User: The site I want to cover is chemically mixed. Acidic and basic side chains sit around a helical stretch rich in glycine and alanine, next to a strand edge with both greasy and polar residues. A binder has to bury hydrophobic groups against the small residues while matching charges of both signs at the rim. The target is a DinB-like domain-containing protein from Paenibacillus.
Target sequence: MAIKTQLQQLIANYRSGGEALAEAVRGLNEGELLHHRLPEKWSIKQIAIHLADAELAVSFRVRNILSENSPPLQVFEQDNWTNTLDYEALDLEAALQRFQLLRAANSELLERLNEEAWTRTGEHPENGLITLEGLIAGQIAHLQGHIEQIDVSLQDYRSR
Starting binder, 64 residues: RDDYDDLDDDDEIQERFFRKFADYMLERYLERRRDSGGGGDDDEEDLIFFKQIFFFMFYFDFRR

Backbone model:
Amino acid sequence: MAIKTQLQQLIANYRSGGEALAEAVRGLNEGELLHHRLPEKWSIKQIAIHLADAELAVSFRVRNILSENSPPLQVFEQDNWTNTLDYEALDLEAALQRFQLLRAANSELLERLNEEAWTRTGEHPENGLITLEGLIAGQIAHLQGHIEQIDVSLQDYRSR
Amino acid sequence: RDDYDDLDDDDEIQERFFRKFADYMLERYLERRRDSGGGGDDDEEDLIFFKQIFFFMFYFDFRR
């Protein structure tokens, strides 16, 4: 019935990510959103849309880990997605809404789980087994790292 | 000088959040071993834990 406090906090941290990303980019103008700190670095807009598209993969992985016995986890090439799909031409607000809805939908599933479910695994083709807890904890860290990148890029733009 | 001033901002971000992830997972691993009666030699669970930590070293790519 009740799960451990660490898992309750993990879910809360994961759920809060949708608003955290929106806040990090709220009110930025086009110059700020399209700023590249260096030619080979992503712009703020590319980072934000990458997060929304990566959440599609997270959503699929969560559902497969919960419904299948250690299923293979599909991987994607984030640079290929960013460049081939031309993220800078996409609608940022739509991506932010998609990210928030996916985080909310995934969190609804996670909140219903008993503690055993969190030890369920999927198989990454390169790296072996990943637990559901590891997947979610990793996505929390992934978002926070990208928010720091957004902050660094914004400071760089404004220092010019 | 670029090597000195702006080196590794993204590398530092990657290392910091990998360490936060690793610390969390280690704490949870130790808690689960304690709750399962402690001192068990469940090599499969240990292998999953250590491989998972190693995988996430390469999963986070903040250098973009």
């Amino acid at each position: 019935m009740a799960i451990k406090t660490q898992l309750q906090q993990l879910i809360a941290n994961y759920r809060s990510g949708g608003e955290a990303l929106a806040e990090a980019v709220r009110g930025l103008n086009e110059g700020e959103l399209l700023h590249h700190r260096l030619p080979e670095k992503w712009s703020i807009k590319q980072i934000a849309i990458h997060l929304a598209d990566a959440e599609l993969a997270v959503s699929f992985r969560v559902r497969n880990i919960l419904s299948e016995n250690s299923p293979p986890l599909q991987v994607f090439e984030q640079d290929n997605w960013t460049n081939t799909l031309d993220y800078e031409a996409l609608d940022l607000e739509a991506a932010l809404q998609r990210f928030q809805l996916l985080r909310a939908a995934n969190s609804e599933l996670l909140e219903r789980l008993n503690e055993e479910a969190w030890t369920r695994t999927g198989e990454h083709p390169e790296n072996g087994l990943i637990t559901l807890e590891g997947l979610i904890a990793g996505q929390i860290a992934h978002l926070q790292g990208h928010i720091e990148q957004i902050d660094v890029s914004l400071q760089d733009y404004r220092s010019r | 000088r670029d090597d000195y001033d702006d080196l590794d901002d993204d590398d530092e971000i990657q290392e910091r959040f990998f360490r936060k992830f690793a610390d969390y997972m280690l704490e949870r691993y130790l808690e689960r071993r304690r709750d399962s009666g402690g001192g068990g030699d469940d090599d499969e669970e240990d292998l999953i834990f250590f491989k998972q930590i190693f995988f996430f070293m390469f999963y986070f790519d903040f250098r973009r």
How does the starting binder meet this surface?

Model: One caution first: the structures are models, and every verdict here comes from computed interface predictions, not from measured binding. In the model, two binder helices and a C-terminal tail cover the site. Binder Phe21, Phe56 and Phe60 lie over target Gly134, Ala137 and Gly138. Binder Arg28 and Arg32 pair with target Glu133, while binder Asp10 and Asp35 face target Arg37, Lys41 and Lys4. This design is the first incumbent.

User: Start at the very end of the tail. What does Arg64Lys do?

Model: Arg64 packs on target Trp42, shares a backbone-to-backbone hydrogen bond with it, and forms a salt bridge with target Asp79. The change is predicted to improve binding, so this mutant becomes the incumbent. Lys64 keeps all of those contacts, including the salt bridge. The positive charge is preserved, but the contacts don't explain why lysine does better than arginine.

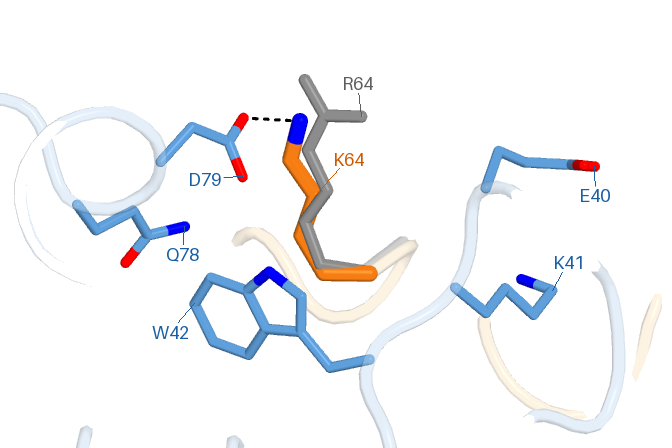
Arg64Lys, with the old side chain in gray, the new one in orange and target residues including Trp42 and Asp79 in blue. Only one of the repeated predictions is pictured each time, with dashes for its possible hydrogen bonds; the discussion ignores those that don't recur across predictions.

User: If packing matters there, what about an aromatic, Lys64Phe?

Model: Lys64 holds target Trp42 and Asp79, as just described. Replacing it is predicted to impair binding, and the incumbent stays. Phe64 moves to a different patch, packing on target Ala54, Phe76, Gln139 and His142. Neighbouring Phe62 loses its packing on target Gly145 and His146 and its backbone hydrogen bond to target Gln149. A likely reason is that phenylalanine has no charge to offer Asp79.

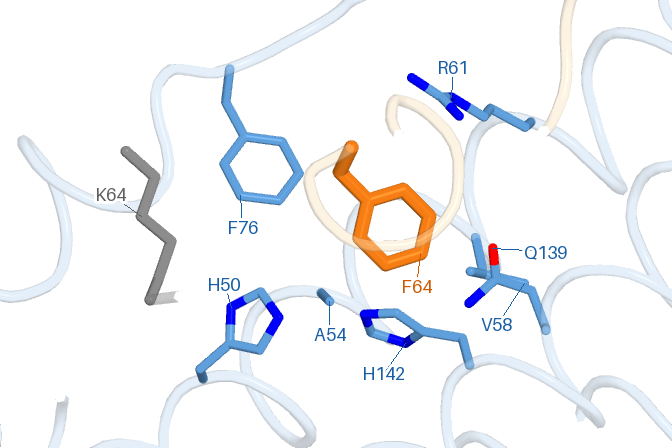
Lys64Phe, with the old binder laid onto the new pose, near target Ala54, Phe76, Gln139 and His142.

User: Next, a double mutant: Phe17Met in the first helix with Lys51Asn in the second.

Model: Phe17 packs on target Gln144, Gly145 and Glu148, while Lys51 makes only slight contact with target Asn127. Together the changes are predicted to be beneficial, and the double mutant is the new incumbent. Met17 now packs on target Ala141, Gln144 and Gly145. The Asn51 side chain hydrogen-bonds to the backbone of target Asn127 and packs on that residue. Both contacts look favourable, perhaps because a short polar side chain suits an exposed backbone, but the two changes were never separated, so neither can claim the credit.

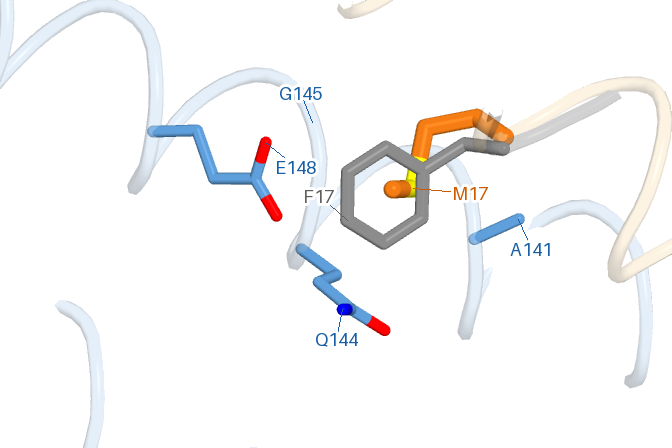
Phe17Met beside target Ala141, Gln144, Gly145 and Glu148.

User: Back to the tail, with Arg63Thr. Does losing a positive charge matter here?

Model: Arg63 touches the target through its own backbone, which hydrogen-bonds to target Lys41. The change is predicted to be neutral, and the incumbent is kept. Thr63 makes the same backbone hydrogen bond, although binder Tyr59 loses one to target Arg61. Since the listed contact never used the arginine side chain, its replacement probably has little to disturb.

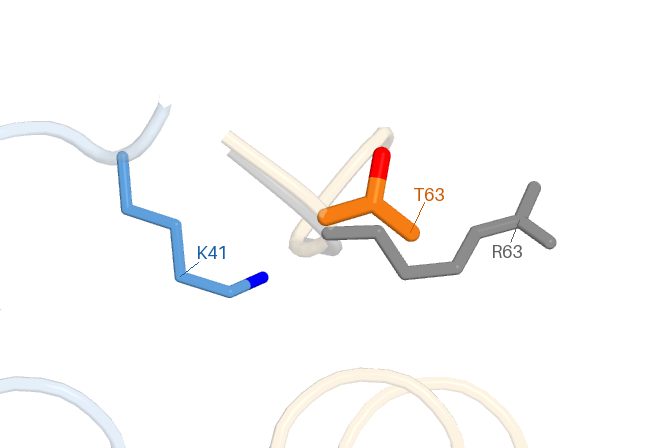
Arg63Thr near target Lys41.

User: In the middle of the first helix, try Arg28Tyr.

Model: Arg28 packs on target Gln6 and Glu133 and forms a salt bridge with Glu133. This mutant is predicted to bind worse than the incumbent, which therefore stands. Tyr28 still packs on Glu133, but the salt bridge is gone. Binder Tyr24 picks up packing on Gln6, while Tyr59 loses its hydrogen bond to target Arg61. Tyrosine is neutral, so the unpaired acid on the target is a plausible cost.

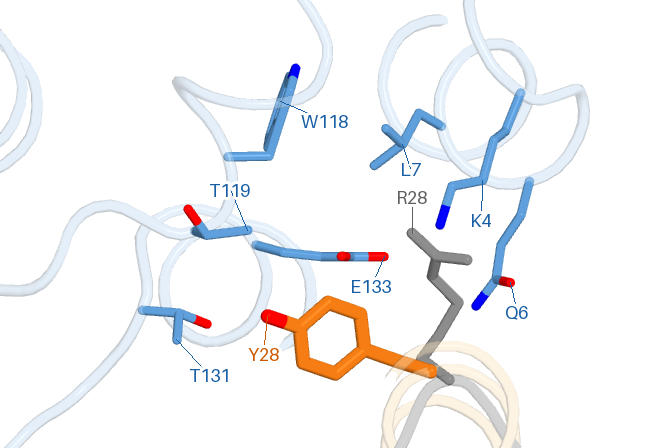
Arg28Tyr among target residues including Lys4, Gln6 and Glu133.

User: Near the start of that helix, Asp10Asn removes a negative charge facing two basic residues. What happens?

Model: Asp10 forms salt bridges with target Arg37 and Lys41, and it hydrogen-bonds to and packs on target Gln149. Even so, the change is predicted to be neutral, leaving the incumbent in place. Asn10 keeps only a hydrogen bond to Arg37. Elsewhere, binder Asp8 gains a salt bridge with Arg37, and Asn51 adds contacts at target Gly128 and Leu129. The nearby acid may make up for the lost charge.

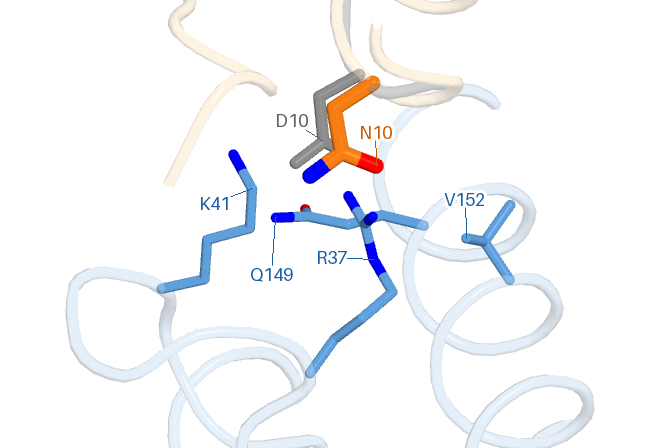
Asp10Asn near target Arg37, Lys41, Gln149 and Val152.

User: Now two aromatics at once: Phe21Asn in the first helix and Phe60Tyr in the loop after the second.

Model: Phe21 packs on target Gly134, Ala137 and Gly138; Phe60 packs on target Gly138, Gln139 and His142. The pair is predicted to be deleterious, so the incumbent is retained. Asn21 loses all that packing and keeps a side-chain hydrogen bond to the backbone of Gly138. Tyr60 holds its old contacts and adds a hydrogen bond to Gln139. The loss of hydrophobic surface at position 21 is the likelier problem, though this pair cannot prove it.

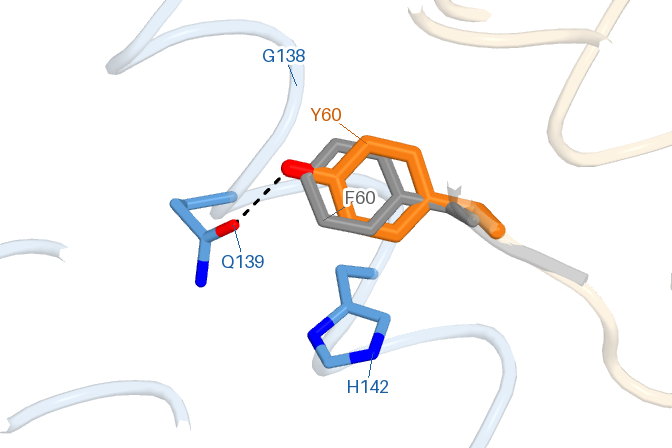
Phe60Tyr beside target Gly138, Gln139 and His142.

User: At the far end of the first helix, does Asp35Glu change anything? It only lengthens the acid.

Model: Asp35 forms a salt bridge with target Lys4. The mutant is predicted to be neutral relative to the incumbent, which carries on. Glu35 makes the same salt bridge, and the remaining differences are small shifts in packing by binder Phe56 and Phe60. Keeping the negative charge is probably what counts for this contact.

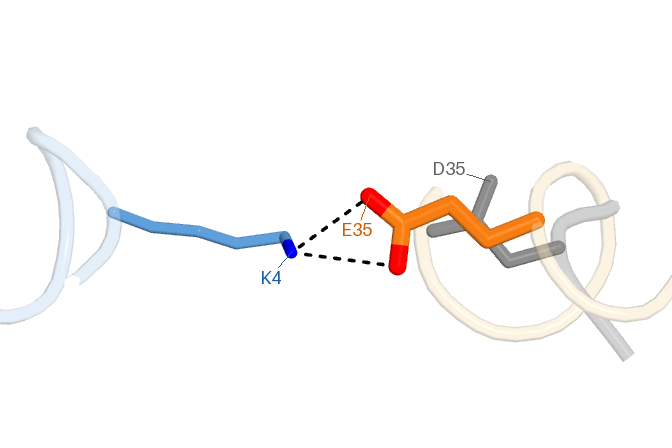
Asp35Glu facing target Lys4.

User: Phe56 sits in the second helix. What if it becomes polar, Phe56Asn?

Model: Phe56 packs on target Gly138 and Ala141. Swapping it for asparagine is predicted to impair binding, and the incumbent remains. Asn56 leaves both residues and packs on target Asn127 instead. Phe60 partly shifts, gaining Ala141 but losing Gln139. The likely cost is a small polar group where a large hydrophobic one had covered the target.

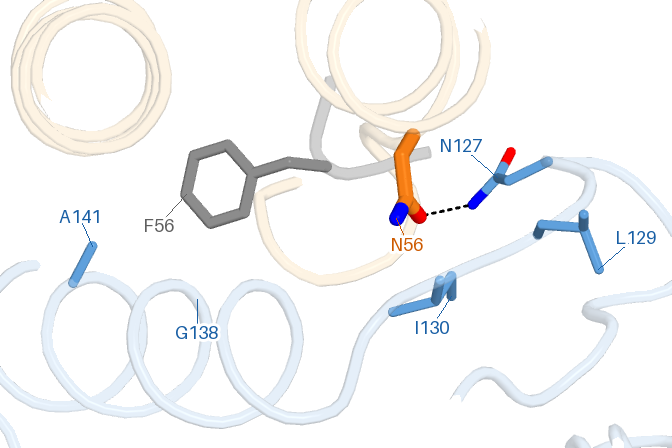
Phe56Asn among target Asn127, Leu129, Ile130, Gly138 and Ala141.

User: Phe60 again, on its own this time: Phe60Leu.

Model: In the incumbent, Phe60 packs on target Gly138, Gln139 and His142. Leucine there is predicted to be neutral, so nothing is carried forward. Leu60 packs on target Ala141 and His142, and binder Phe56 trades Ala141 for Gly134. Binder Tyr59 swaps its hydrogen bond from Arg61 to Gln139. Leucine is still hydrophobic, which may be enough at this position.

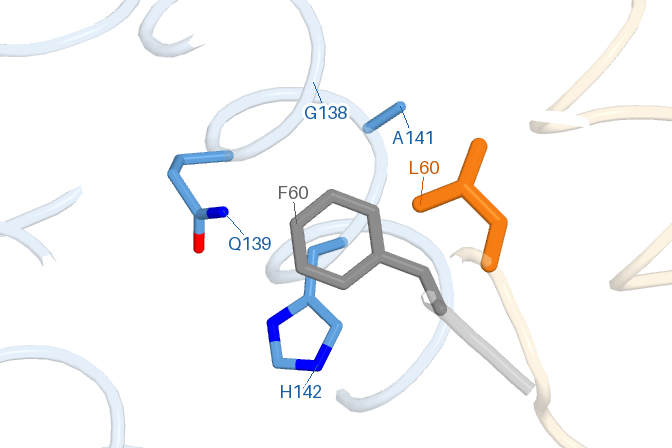
Phe60Leu near target Gly138, Gln139, Ala141 and His142.

User: Tyrosine took the charge away from position 28. Would Arg28Lys, which keeps it, fare differently?

Model: Arg28 packs on target Gln6 and Glu133 and pairs with Glu133. The lysine mutant is also predicted to be deleterious, and the incumbent holds. Yet Lys28 shows the same packing and the same salt bridge. The contacts therefore don't explain the loss; they show only that a positive charge is not sufficient here.

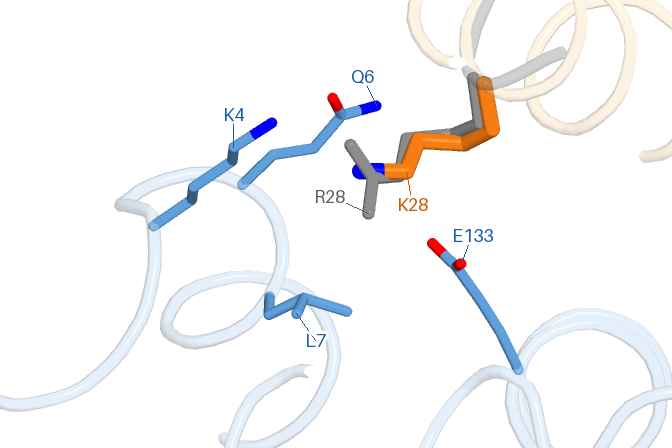
Arg28Lys near target Lys4, Gln6, Leu7 and Glu133.

User: Another pair in the first helix: Asp9Phe with Phe21Gln.

Model: Asp9 packs on target Val152, and Phe21 covers target Gly134, Ala137 and Gly138. Together, the changes are predicted to impair binding severely, so the incumbent stays. The whole pose shifts. Phe9 now packs on target His142, Gly145 and His146, with a backbone hydrogen bond to Lys41. Gln21 still packs on Ala137 and Gly138 and hydrogen-bonds to the backbone of Gly134. Adding a large hydrophobic group at position 9 may favour a different placement, but the two effects can't be separated.

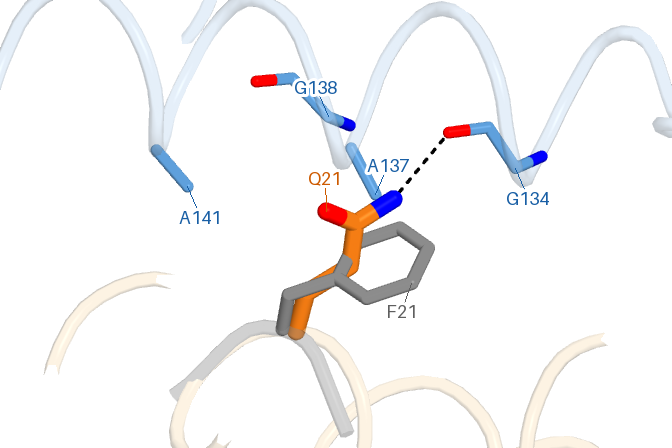
Phe21Gln against target Gly134, Ala137, Gly138 and Ala141.

User: What about Tyr59Asn, near the end of the second helix?

Model: Tyr59 packs on target Arg61 and hydrogen-bonds to it. The change is predicted to be beneficial, and this mutant takes over as the incumbent. Asn59 lets go of Arg61 and hydrogen-bonds to target His124 and Asn127, while its backbone bonds to target Gln78. Asn51 also gains contacts at Gly128 and Leu129, although Asp10 loses its hydrogen bond to Gln149. A compact polar side chain seems to suit these polar neighbours.

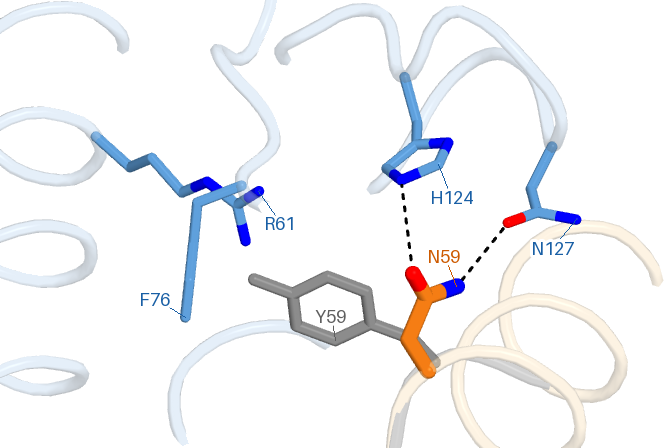
Tyr59Asn near target Arg61, Phe76, His124 and Asn127.

User: With that carried forward, consider Phe60Pro together with Phe62Tyr in the tail.

Model: Phe60 packs on target Gly138, Gln139 and His142. Phe62 packs on target His142, Gly145 and His146, with a backbone hydrogen bond to Gln149. The double mutant is predicted to be strongly deleterious, and the incumbent survives. Pro60 has no steady target contact, and Tyr62 keeps only His142. Asn51 also loses its backbone-directed hydrogen bonds. Lost hydrophobic cover is a likely factor, but the share owed to each change is unknown.

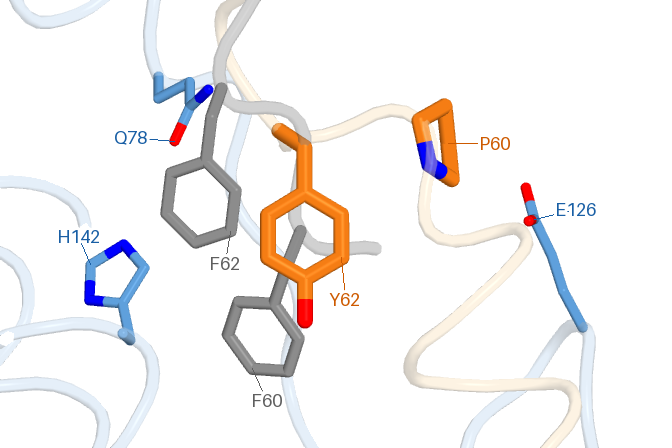
Phe60Pro and Phe62Tyr, with the old binder laid onto the new pose, near target Gln78, Glu126 and His142.

User: On the strand side, try Gln52Asn, one carbon shorter.

Model: Gln52 packs on target Ile130 and Thr131, and its side chain hydrogen-bonds to Thr131's side chain and backbone. The shorter amide is predicted to be neutral, and the incumbent is unchanged. Asn52 keeps both hydrogen bonds and the packing on Ile130, losing only the packing on Thr131. Retaining the polar amide probably preserves most of what this position offers.

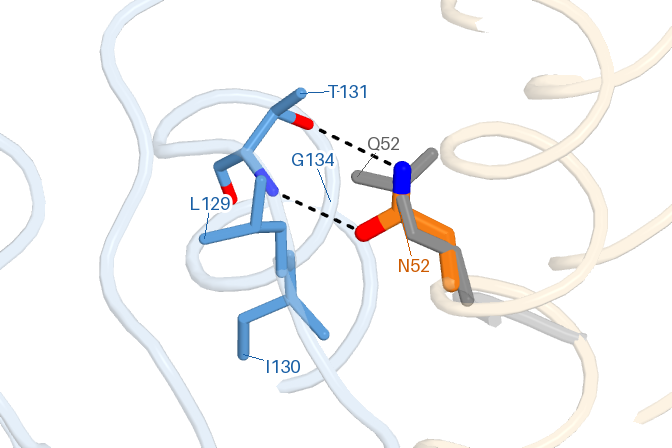
Gln52Asn beside target Leu129, Ile130, Thr131 and Gly134.

User: And Phe21Tyr, which keeps the ring but adds a hydroxyl?

Model: Phe21 packs on target Gly134, Ala137 and Gly138. This change is predicted to be neutral, so phenylalanine stays. Tyr21 packs on the same three residues and adds a side-chain hydrogen bond to the backbone of Gly134. The aromatic ring is likely what maintains the contact, with no clear gain from the extra bond.

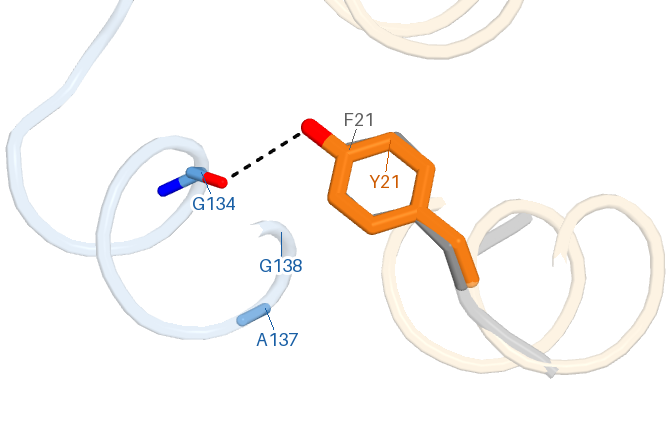
Phe21Tyr against target Gly134, Ala137 and Gly138.

User: Which design stands at the end, and what does this target want from a binder?

Model: The overall best is the Tyr59Asn mutant, which also carries Arg64Lys, Phe17Met and Lys51Asn. It is predicted to be far better than the starting design, with a confidently modelled interface.
Final binder: RDDYDDLDDDDEIQERMFRKFADYMLERYLERRRDSGGGGDDDEEDLIFFNQIFFFMFNFDFRK

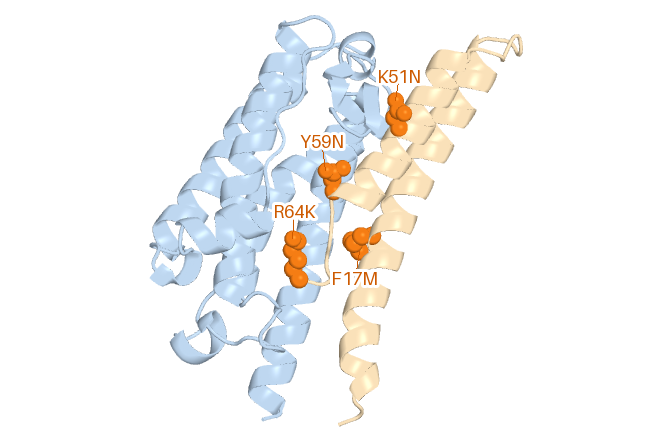
The whole final complex, with the target in pale blue, the binder in pale orange and the side chains that differ from the start as orange spheres.

The predictions favor hydrophobic cover over the glycine and alanine stretch. Position 21 accepts phenylalanine or tyrosine; asparagine and glutamine appear only in losing pairs, so the case against them is suggestive. Position 56 wants phenylalanine rather than asparagine. Position 60 tolerates leucine, while proline there was tried only alongside Phe62Tyr, in a pair best avoided.

Charge matters at the rim, but not uniformly. Position 28 favors arginine over both tyrosine and lysine, opposite target Glu133. Position 64 favors lysine, with arginine weaker and phenylalanine worse than lysine. Either acid serves at position 35, and position 10 tolerates asparagine.

Near target His124 to Leu129, compact polar side chains look useful: asparagine at 59 on its own evidence, and asparagine at 51 only as part of a pair with Met17. Position 52 accepts either amide, and position 63 can lose its charge. Above all, avoid giving up hydrophobic cover at the centre, and don't assume that a preserved contact means preserved predicted binding: Arg28Lys keeps its contacts and still loses.